The target was the catalytic domain of a bacterial protein of the resolvase/invertase-type recombinase family. The site lay toward its C-terminal end, where helices and loops present both hydrophobic and charged side chains.

Target sequence: MNIGYARVSTSGQDLELQRQLLTQSGCARIFEEKISGAKMERPELMRLLDHLRPGDVVVVSRLDRLARSTIDLLSIAEQLNRLGAGLQSLSEPWLSFSEDDRTI

Starting nanobody (VHH): QVQLQESGGGLVQAGGSLRLSCATSTHLSSIYSVAWFRQAPGKEREFVAVLRWRRGRTDYANSVKNRFTISRDNAKNTVYLQMNSLKPEDTAVYYCAARRYRADGTVSISYDNWGQGTQVTVSS

Here is the predicted structure of the unmutated complex.
């Protein structure tokens, strides 16, 4: 299942654009936040991670919606790997990975 | 370790074509994805195309979409980049890079295996 994550600090118009891109990518559910990416606590991201099942794919429009730094991105990617979940970035497709690509 | 060797670069006139090769030195089942990047003088390295090995899924940078095609030949352990309708803006050193499966079957998000690059020059 594709599960979207969208995040903005202030603008509702940017959130609507992210929602549209994520819906076009086949996301069945989208978790949304209006907080700074520098903030350590992201309750909707935490709820998304709690819903993940093996084979699910987290979809973001850009990786900077998900992670605040390269180190943070590596940490989130490792957590997704441990859960058997994938990651898709619409802007950075070379960094995307999924369980379907790893099996069969 | 995956060892990568690019070849096929050269000088070509605008509108022309080249095919780059990325030969791998190891069994292809250990590879998750192979990607091409390029770097022009004074610019940052940029993504060109990626092929995910097992399913053959591909993605391209918008600037090369419909002009470049990434493919593979499993018998030769080689990934290709077919570059058509070349423009002077495509002039760069082209690198191939790979991501591998780890021993536990997970995939590093980092590309940690790179070739040395091959020069492509497109003249007006």
């Amino acid at each position: 299942m594709n599960i979207g994550y969208a995040r903005v600090s202030t603008s509702g118009q940017d959130l609507e654009l992210q929602r549209q891109l994520l819906t076009q990518s086949g996301c069945a559910r989208i978790f949304e936040e209006k907080i700074s990416g520098a903030k350590m606590e992201r309750p909707e991201l935490m709820r998304l991670l709690d819903h993940l099942r093996p084979g699910d794919v987290v979809v973001v429009s850009r990786l900077d919606r998900l992670a605040r730094s390269t180190i943070d991105l590596l940490s989130i990617a490792e957590q997704l790997n441990r859960l058997g979940a994938g990651l898709q970035s619409l802007s950075e497709p070379w960094l995307s990975f999924s369980e379907d690509d790893r099996t069969i | 370790q995956v060892q990568l060797q690019e070849s096929g670069g050269g000088l070509v006139q605008a509108g022309g074509s080249l095919r780059l090769s990325c030969a791998t030195s190891t069994h292809l089942s250990s590879i998750y994805s192979v990607a091409w990047f390029r770097q022009a003088p004074g610019k940052e390295r940029e993504f060109v195309a990626v092929l995910r090995w097992r399913r053959g899924r591909t993605d391209y940078a918008n600037s090369v979409k419909n002009r470049f095609t990434i493919s593979r030949d499993n018998a030769k352990n080689t990934v290709y980049l077919q570059m058509n309708s070349l423009k002077p803006e495509d002039t760069a050193v082209y690198y191939c890079a790979a991501r591998r499966y780890r021993a536990d079957g997970t995939v590093s998000i980092s590309y940690d295996n790179w070739g040395q690059g091959t020069q492509v020059t497109v003249s007006s």

All structures and binding outcomes described here came from a model, and none was measured. Residues were numbered sequentially along each chain, not by an antibody scheme. Swapped residues always belong to the binder, and the partners they touched belong to the target. Each mutant was built on and compared with the current lead, initially the starting nanobody.

The first mutant combined R57N and Y111N. R57 in CDR2 had formed a salt bridge with the target's D101, while Y111 in CDR3 lay against W94 and L95 and hydrogen-bonded to the W94 backbone. The pair was predicted to bind far worse. The model could not place it reliably, perhaps because a charge and an aromatic ring were removed together.

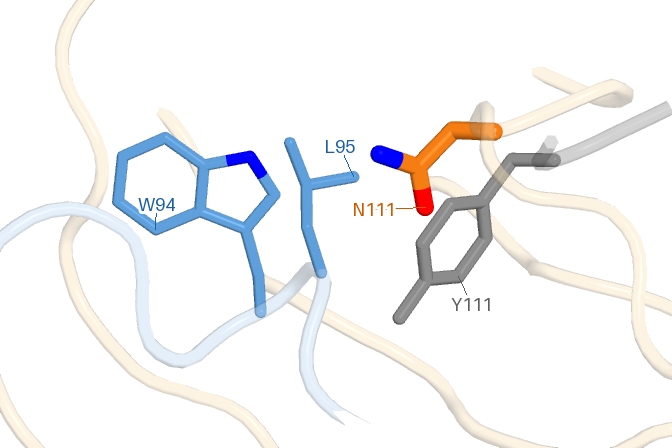
Y111N beside target W94 and L95, with the old side chain gray, the new one orange and target residues blue. Throughout, dashed lines are the polar contacts of just the one model drawn; the text counts only contacts that most of the models share.

Next came D59E in CDR2 and S110Y in CDR3, where D59 had rested against P93 and S110 only grazed L74. This mutant was a better predicted binder and became the current lead. E59 kept the P93 contact, while Y110 covered T70 and L74. Added coverage of that helix was a plausible reason, though neither swap was tested alone.

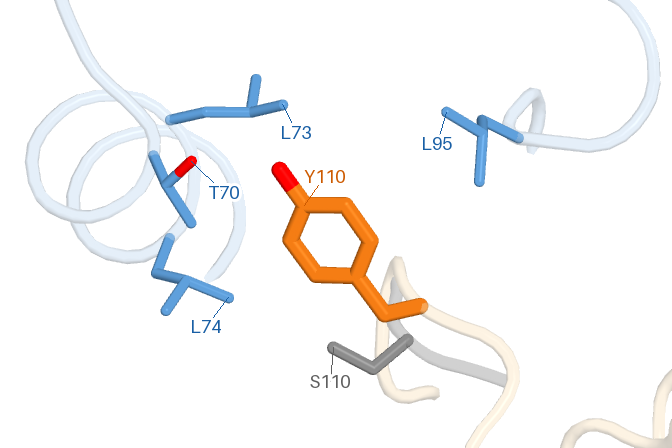
S110Y with target T70, L73, L74 and L95.

R55H and Y110N replaced a CDR2 arginine that touched D100 and D101 and the tyrosine over T70 and L74. Predicted binding was weaker. H55 still hydrogen-bonded to the D100 backbone, but N110 hardly reached L74, and the binder's R52 lost its bond to the P93 backbone. Less positive charge and less helix coverage may both have mattered.

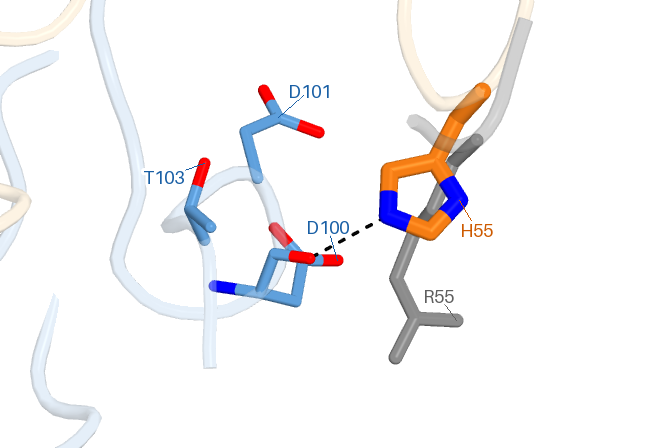
R55H with target D100, D101 and T103.

R102N was then paired with Y110L. The binder's R102, in CDR3, had made a salt bridge with E78, and Y110 had covered T70 and L74. By the model, this mutant was less likely to bind. N102 found no lasting partner and L110 retained only L74, so either loss could have been responsible.

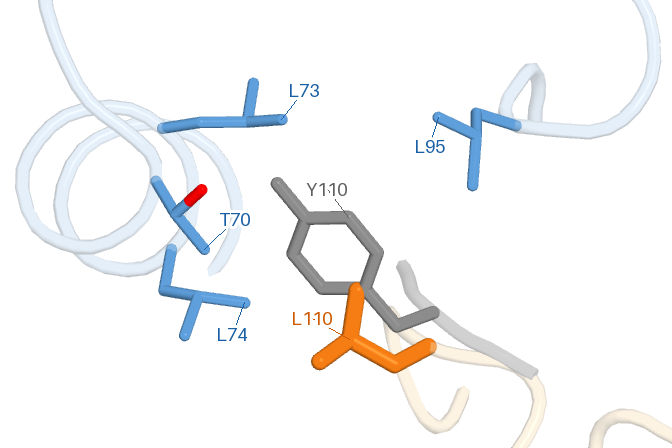
Y110L with target T70, L73, L74 and L95.

R99Y changed a CDR3 arginine that hydrogen-bonded to the backbone of W94, L95 and S96. The swap was expected to hurt greatly, and no dependable complex emerged. A rigid phenol probably could not reproduce arginine's spread of hydrogen-bond donors.

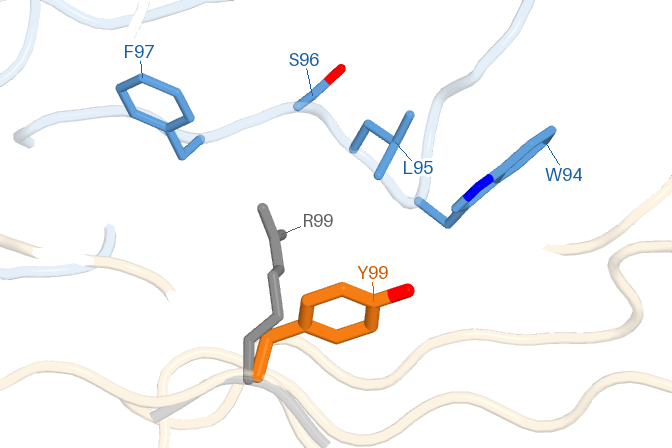
R99Y, overlaid on the earlier design's pose, with target W94, L95, S96 and F97.

R102K with Y110L revisited the salt bridge to E78 and the contacts with T70 and L74. This combination was a poorer predicted binder. Lysine did not hold E78 despite its charge, and L110 again touched only L74. Because both mutants at position 102 carried Y110L, the cost of losing the bridge remained unresolved.

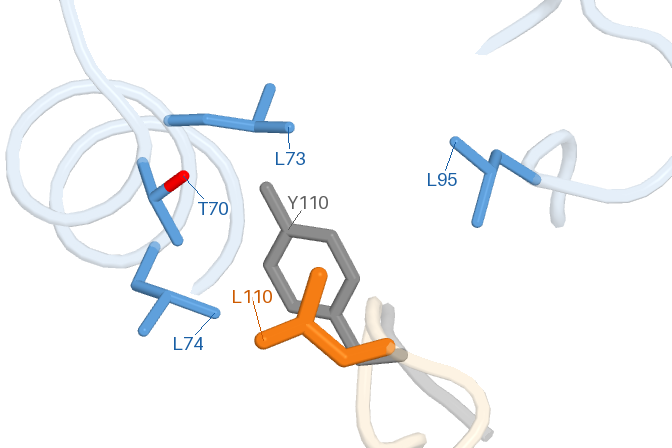
Y110L near target T70, L73, L74 and L95.

W53L in CDR2 accompanied A103P and I109F in CDR3. W53 and A103 had no persistent partners, whereas I109 sat among L73, A77, L95 and F97. The mutant was predicted to bind more tightly and took over as the current lead. F109 added L74 and L87, and the binder's G105 backbone gained a hydrogen bond to the target's R102. The ring probably filled the hydrophobic pocket better, although L53 and P103, still without partners, could have influenced loop shape.

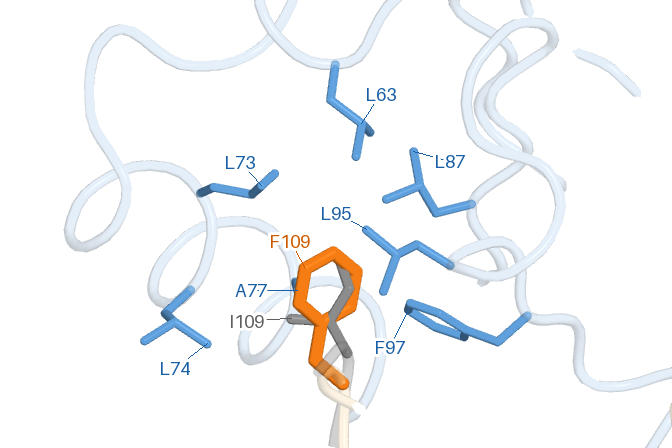
I109F among target L73, L74, A77, L87, L95 and F97.

R54H altered a CDR2 residue that touched the target's D101, R102 and I104 and bonded to the R102 backbone. Predicted binding was essentially unchanged, and the current lead stayed. H54 kept that bond and traded I104 for T103. The binder's Y101 gained a hydrogen bond while its Y32 and R52 lost polar contacts with D101, so gains and losses may have offset each other.

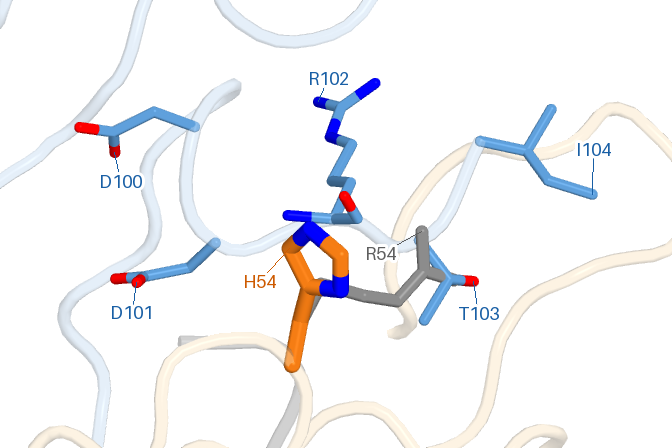
R54H with target D101, R102, T103 and I104.

Y111F removed the hydroxyl from the tyrosine that bonded to the W94 backbone and lay against W94 and L95. The model made binding less likely. F111 still met W94 but lost the hydrogen bond and L95, suggesting that the hydroxyl helped seat the ring.

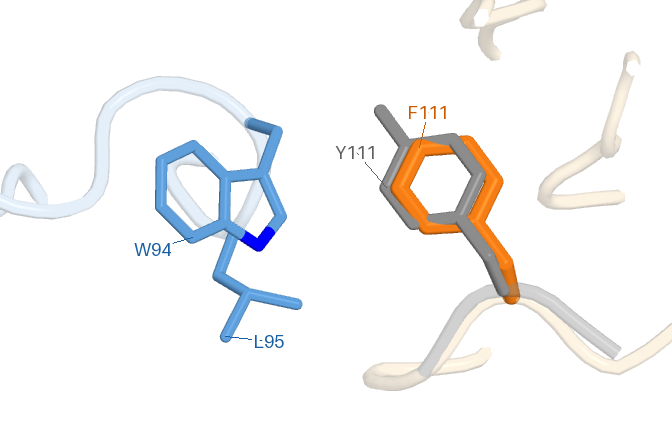
Y111F with target W94 and L95.

F109L, Y110E and D112V changed the pocket-filling phenylalanine, the tyrosine over T70 and L74, and a CDR3 aspartate with no regular partner. Together they were predicted to bind worse. L109 no longer reached L87 or L95, and neither E110 nor V112 engaged the target. Reduced hydrophobic burial was the likely explanation.

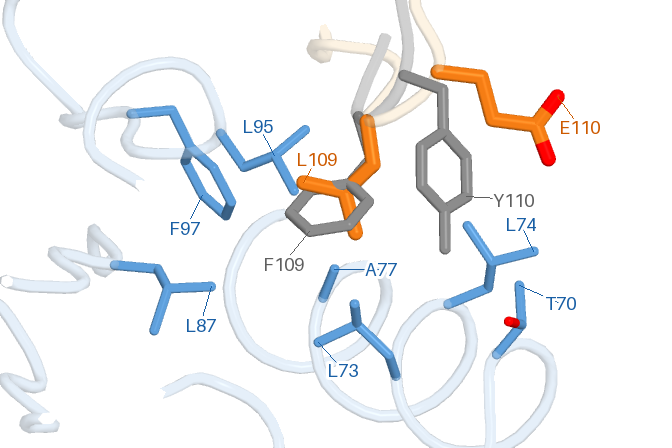
F109L and Y110E with target T70, L73, L74, A77, L87, L95 and F97.

Y32E was combined with R52D. Y32 in CDR1 had touched the target's F97, D101 and R102 and hydrogen-bonded to D101 and the S98 backbone. R52 in CDR2 had bound the P93 backbone and formed a salt bridge with D101. The result was a far poorer predicted binder, with no trustworthy placement. The new carboxylates would presumably have repelled D101.

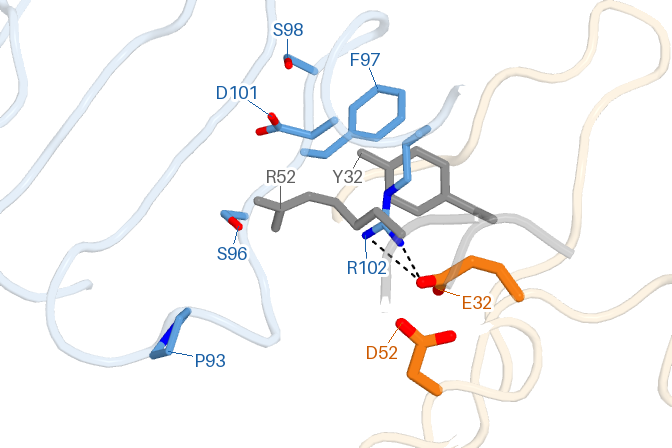
Y32E and R52D with target P93, F97, S98, D101 and R102.

Y32H, R55K and E59V exchanged that same tyrosine, the arginine against D100 and D101, and the glutamate against P93. These swaps were expected to hurt. H32 retained only D101, K55 only D100, and V59 stayed on P93. The binder's R52 and R57 gained bonds to S98, but these apparently did not offset the losses.

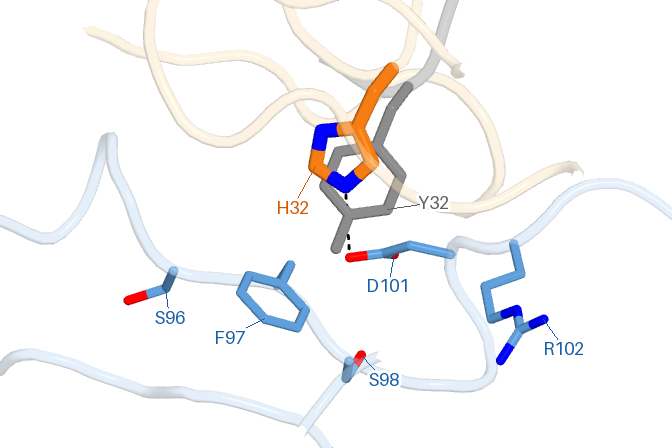
Y32H with target F97, S98, D101 and R102.

Y32R, R52L and E59L again changed two partners of D101 and the residue resting on P93. Binding was much less likely, by the model, which settled on no reliable arrangement. Leucine could not supply R52's polar bonds, a possible cause that the other swaps left unconfirmed.

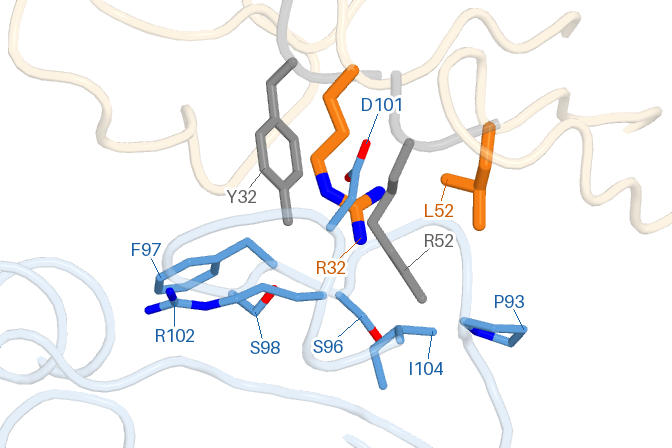
Y32R and R52L with target P93, F97, S98, D101 and R102.

R55Q, R57P and R99I replaced two arginines facing D100 and D101 and the one bonded along the W94–S96 backbone. The mutant was predicted to bind far more weakly and could not be positioned with confidence. Lost charge and hydrogen-bond donors probably contributed, and proline may have distorted CDR2.

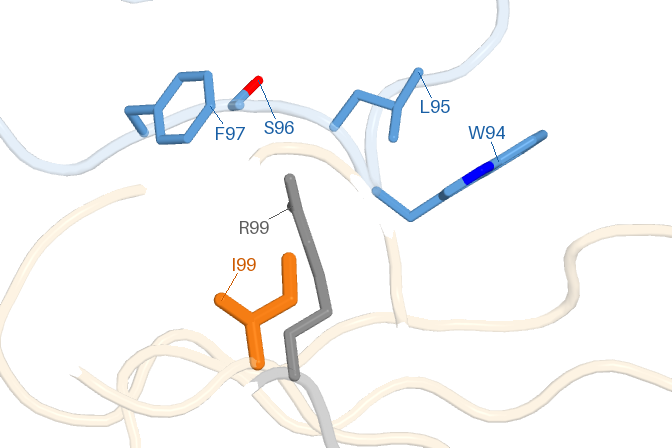
R99I with target W94, L95, S96 and F97.

R99K alone changed the arginine holding the W94–S96 backbone. Predicted binding became much weaker. K99 merely brushed those residues, and the binder's Y111 lost L95. Since the charge was preserved, the shape and hydrogen bonding of the guanidinium group appeared to be what mattered.

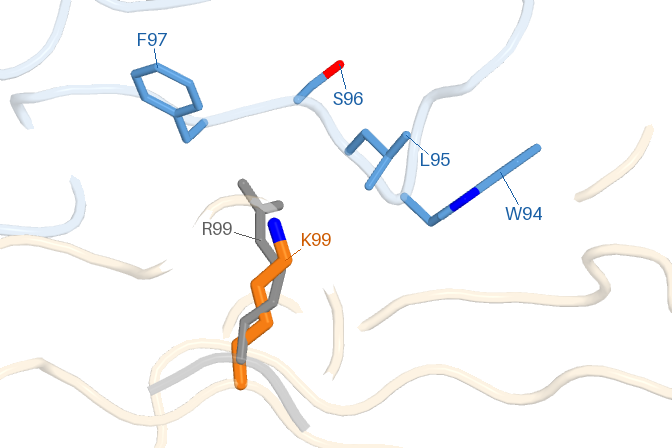
R99K with target W94, L95, S96 and F97.

R52S and Y111G shortened the residues that engaged P93 and D101, and W94 and L95, respectively. The pair was expected to hurt severely. No credible complex was modelled, probably because neither replacement could reach the former partners.

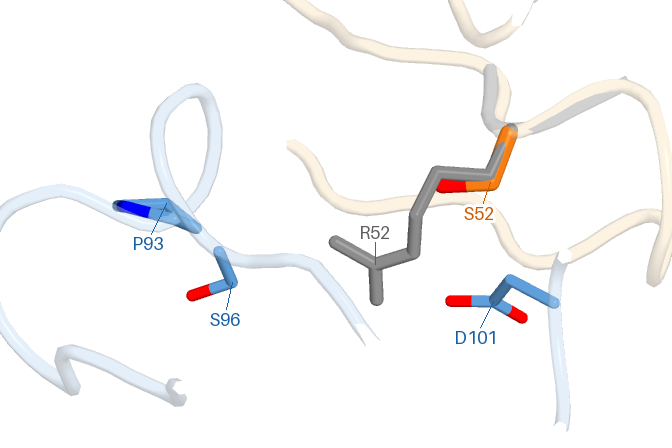
R52S, overlaid on the earlier design's pose, with target P93, S96 and D101.

Y111N was next made by itself, at the tyrosine against W94 and L95. It was predicted to bind much worse. N111 kept only a faint contact with W94. The drop exceeded that of Y111F, implying that the ring mattered as well as the hydroxyl, and that this swap could have accounted for the first mutant's result.

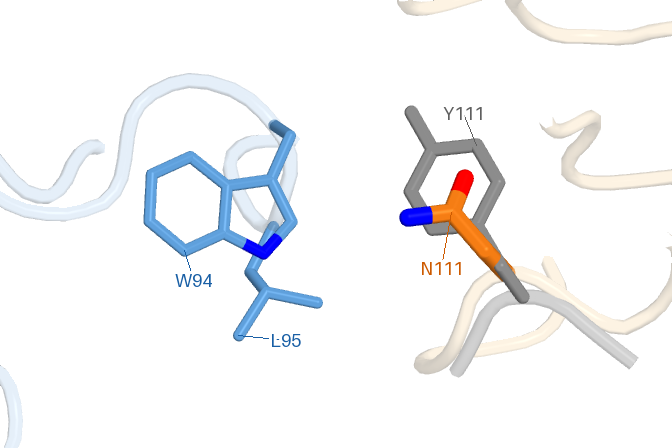
Y111N with target W94 and L95.

V107W enlarged a CDR3 residue that touched the target's R102 and bonded through its own backbone to N81. The mutant was predicted to bind far more tightly and became the current lead. W107 gave up the N81 bond but lay against the target's F97, S98, D101 and R102. The binder's R52 and R57 gained bonds to S98, and its G105 paired with the T103 backbone. The broad indole probably filled space that valine had left open.

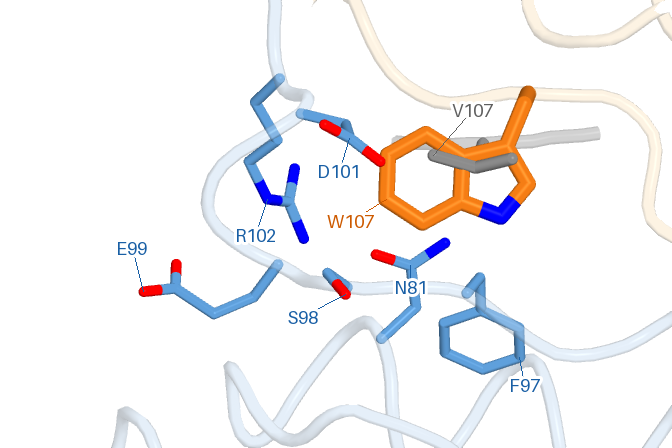
V107W with target N81, F97, S98, D101 and R102.

That mutant was the best overall, carrying W53L, D59E, A103P, V107W, I109F and S110Y. It was a far better predicted binder than the starting nanobody, with a confidently modelled interface.

Final sequence: QVQLQESGGGLVQAGGSLRLSCATSTHLSSIYSVAWFRQAPGKEREFVAVLRLRRGRTEYANSVKNRFTISRDNAKNTVYLQMNSLKPEDTAVYYCAARRYRPDGTWSFYYDNWGQGTQVTVSS

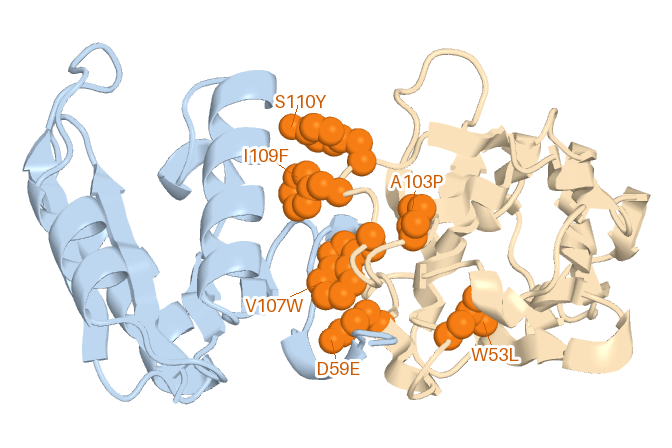
The final complex, with the target pale blue, the binder pale orange and side chains differing from the start as orange spheres.

Overall, the predictions favored large aromatic side chains in CDR3. The clearest case was tryptophan at binder position 107, against the target's F97–R102 stretch. Phenylalanine at 109, in the pocket around L73, L87 and L95, and tyrosine at 110, over T70 and L74, were supported only by combined swaps. The target's W94–S96 segment called for arginine at 99 and tyrosine at 111, with binder framework residues F37 and F47 also covering W94. The acidic D100 and D101 were best met by the binder's Y32, R52, R55 and R57, again judged from combinations, while position 54 tolerated histidine. The predictions argued against acidic residues facing that patch, smaller side chains at the aromatic positions, and even the conservative swaps R99K and Y111F.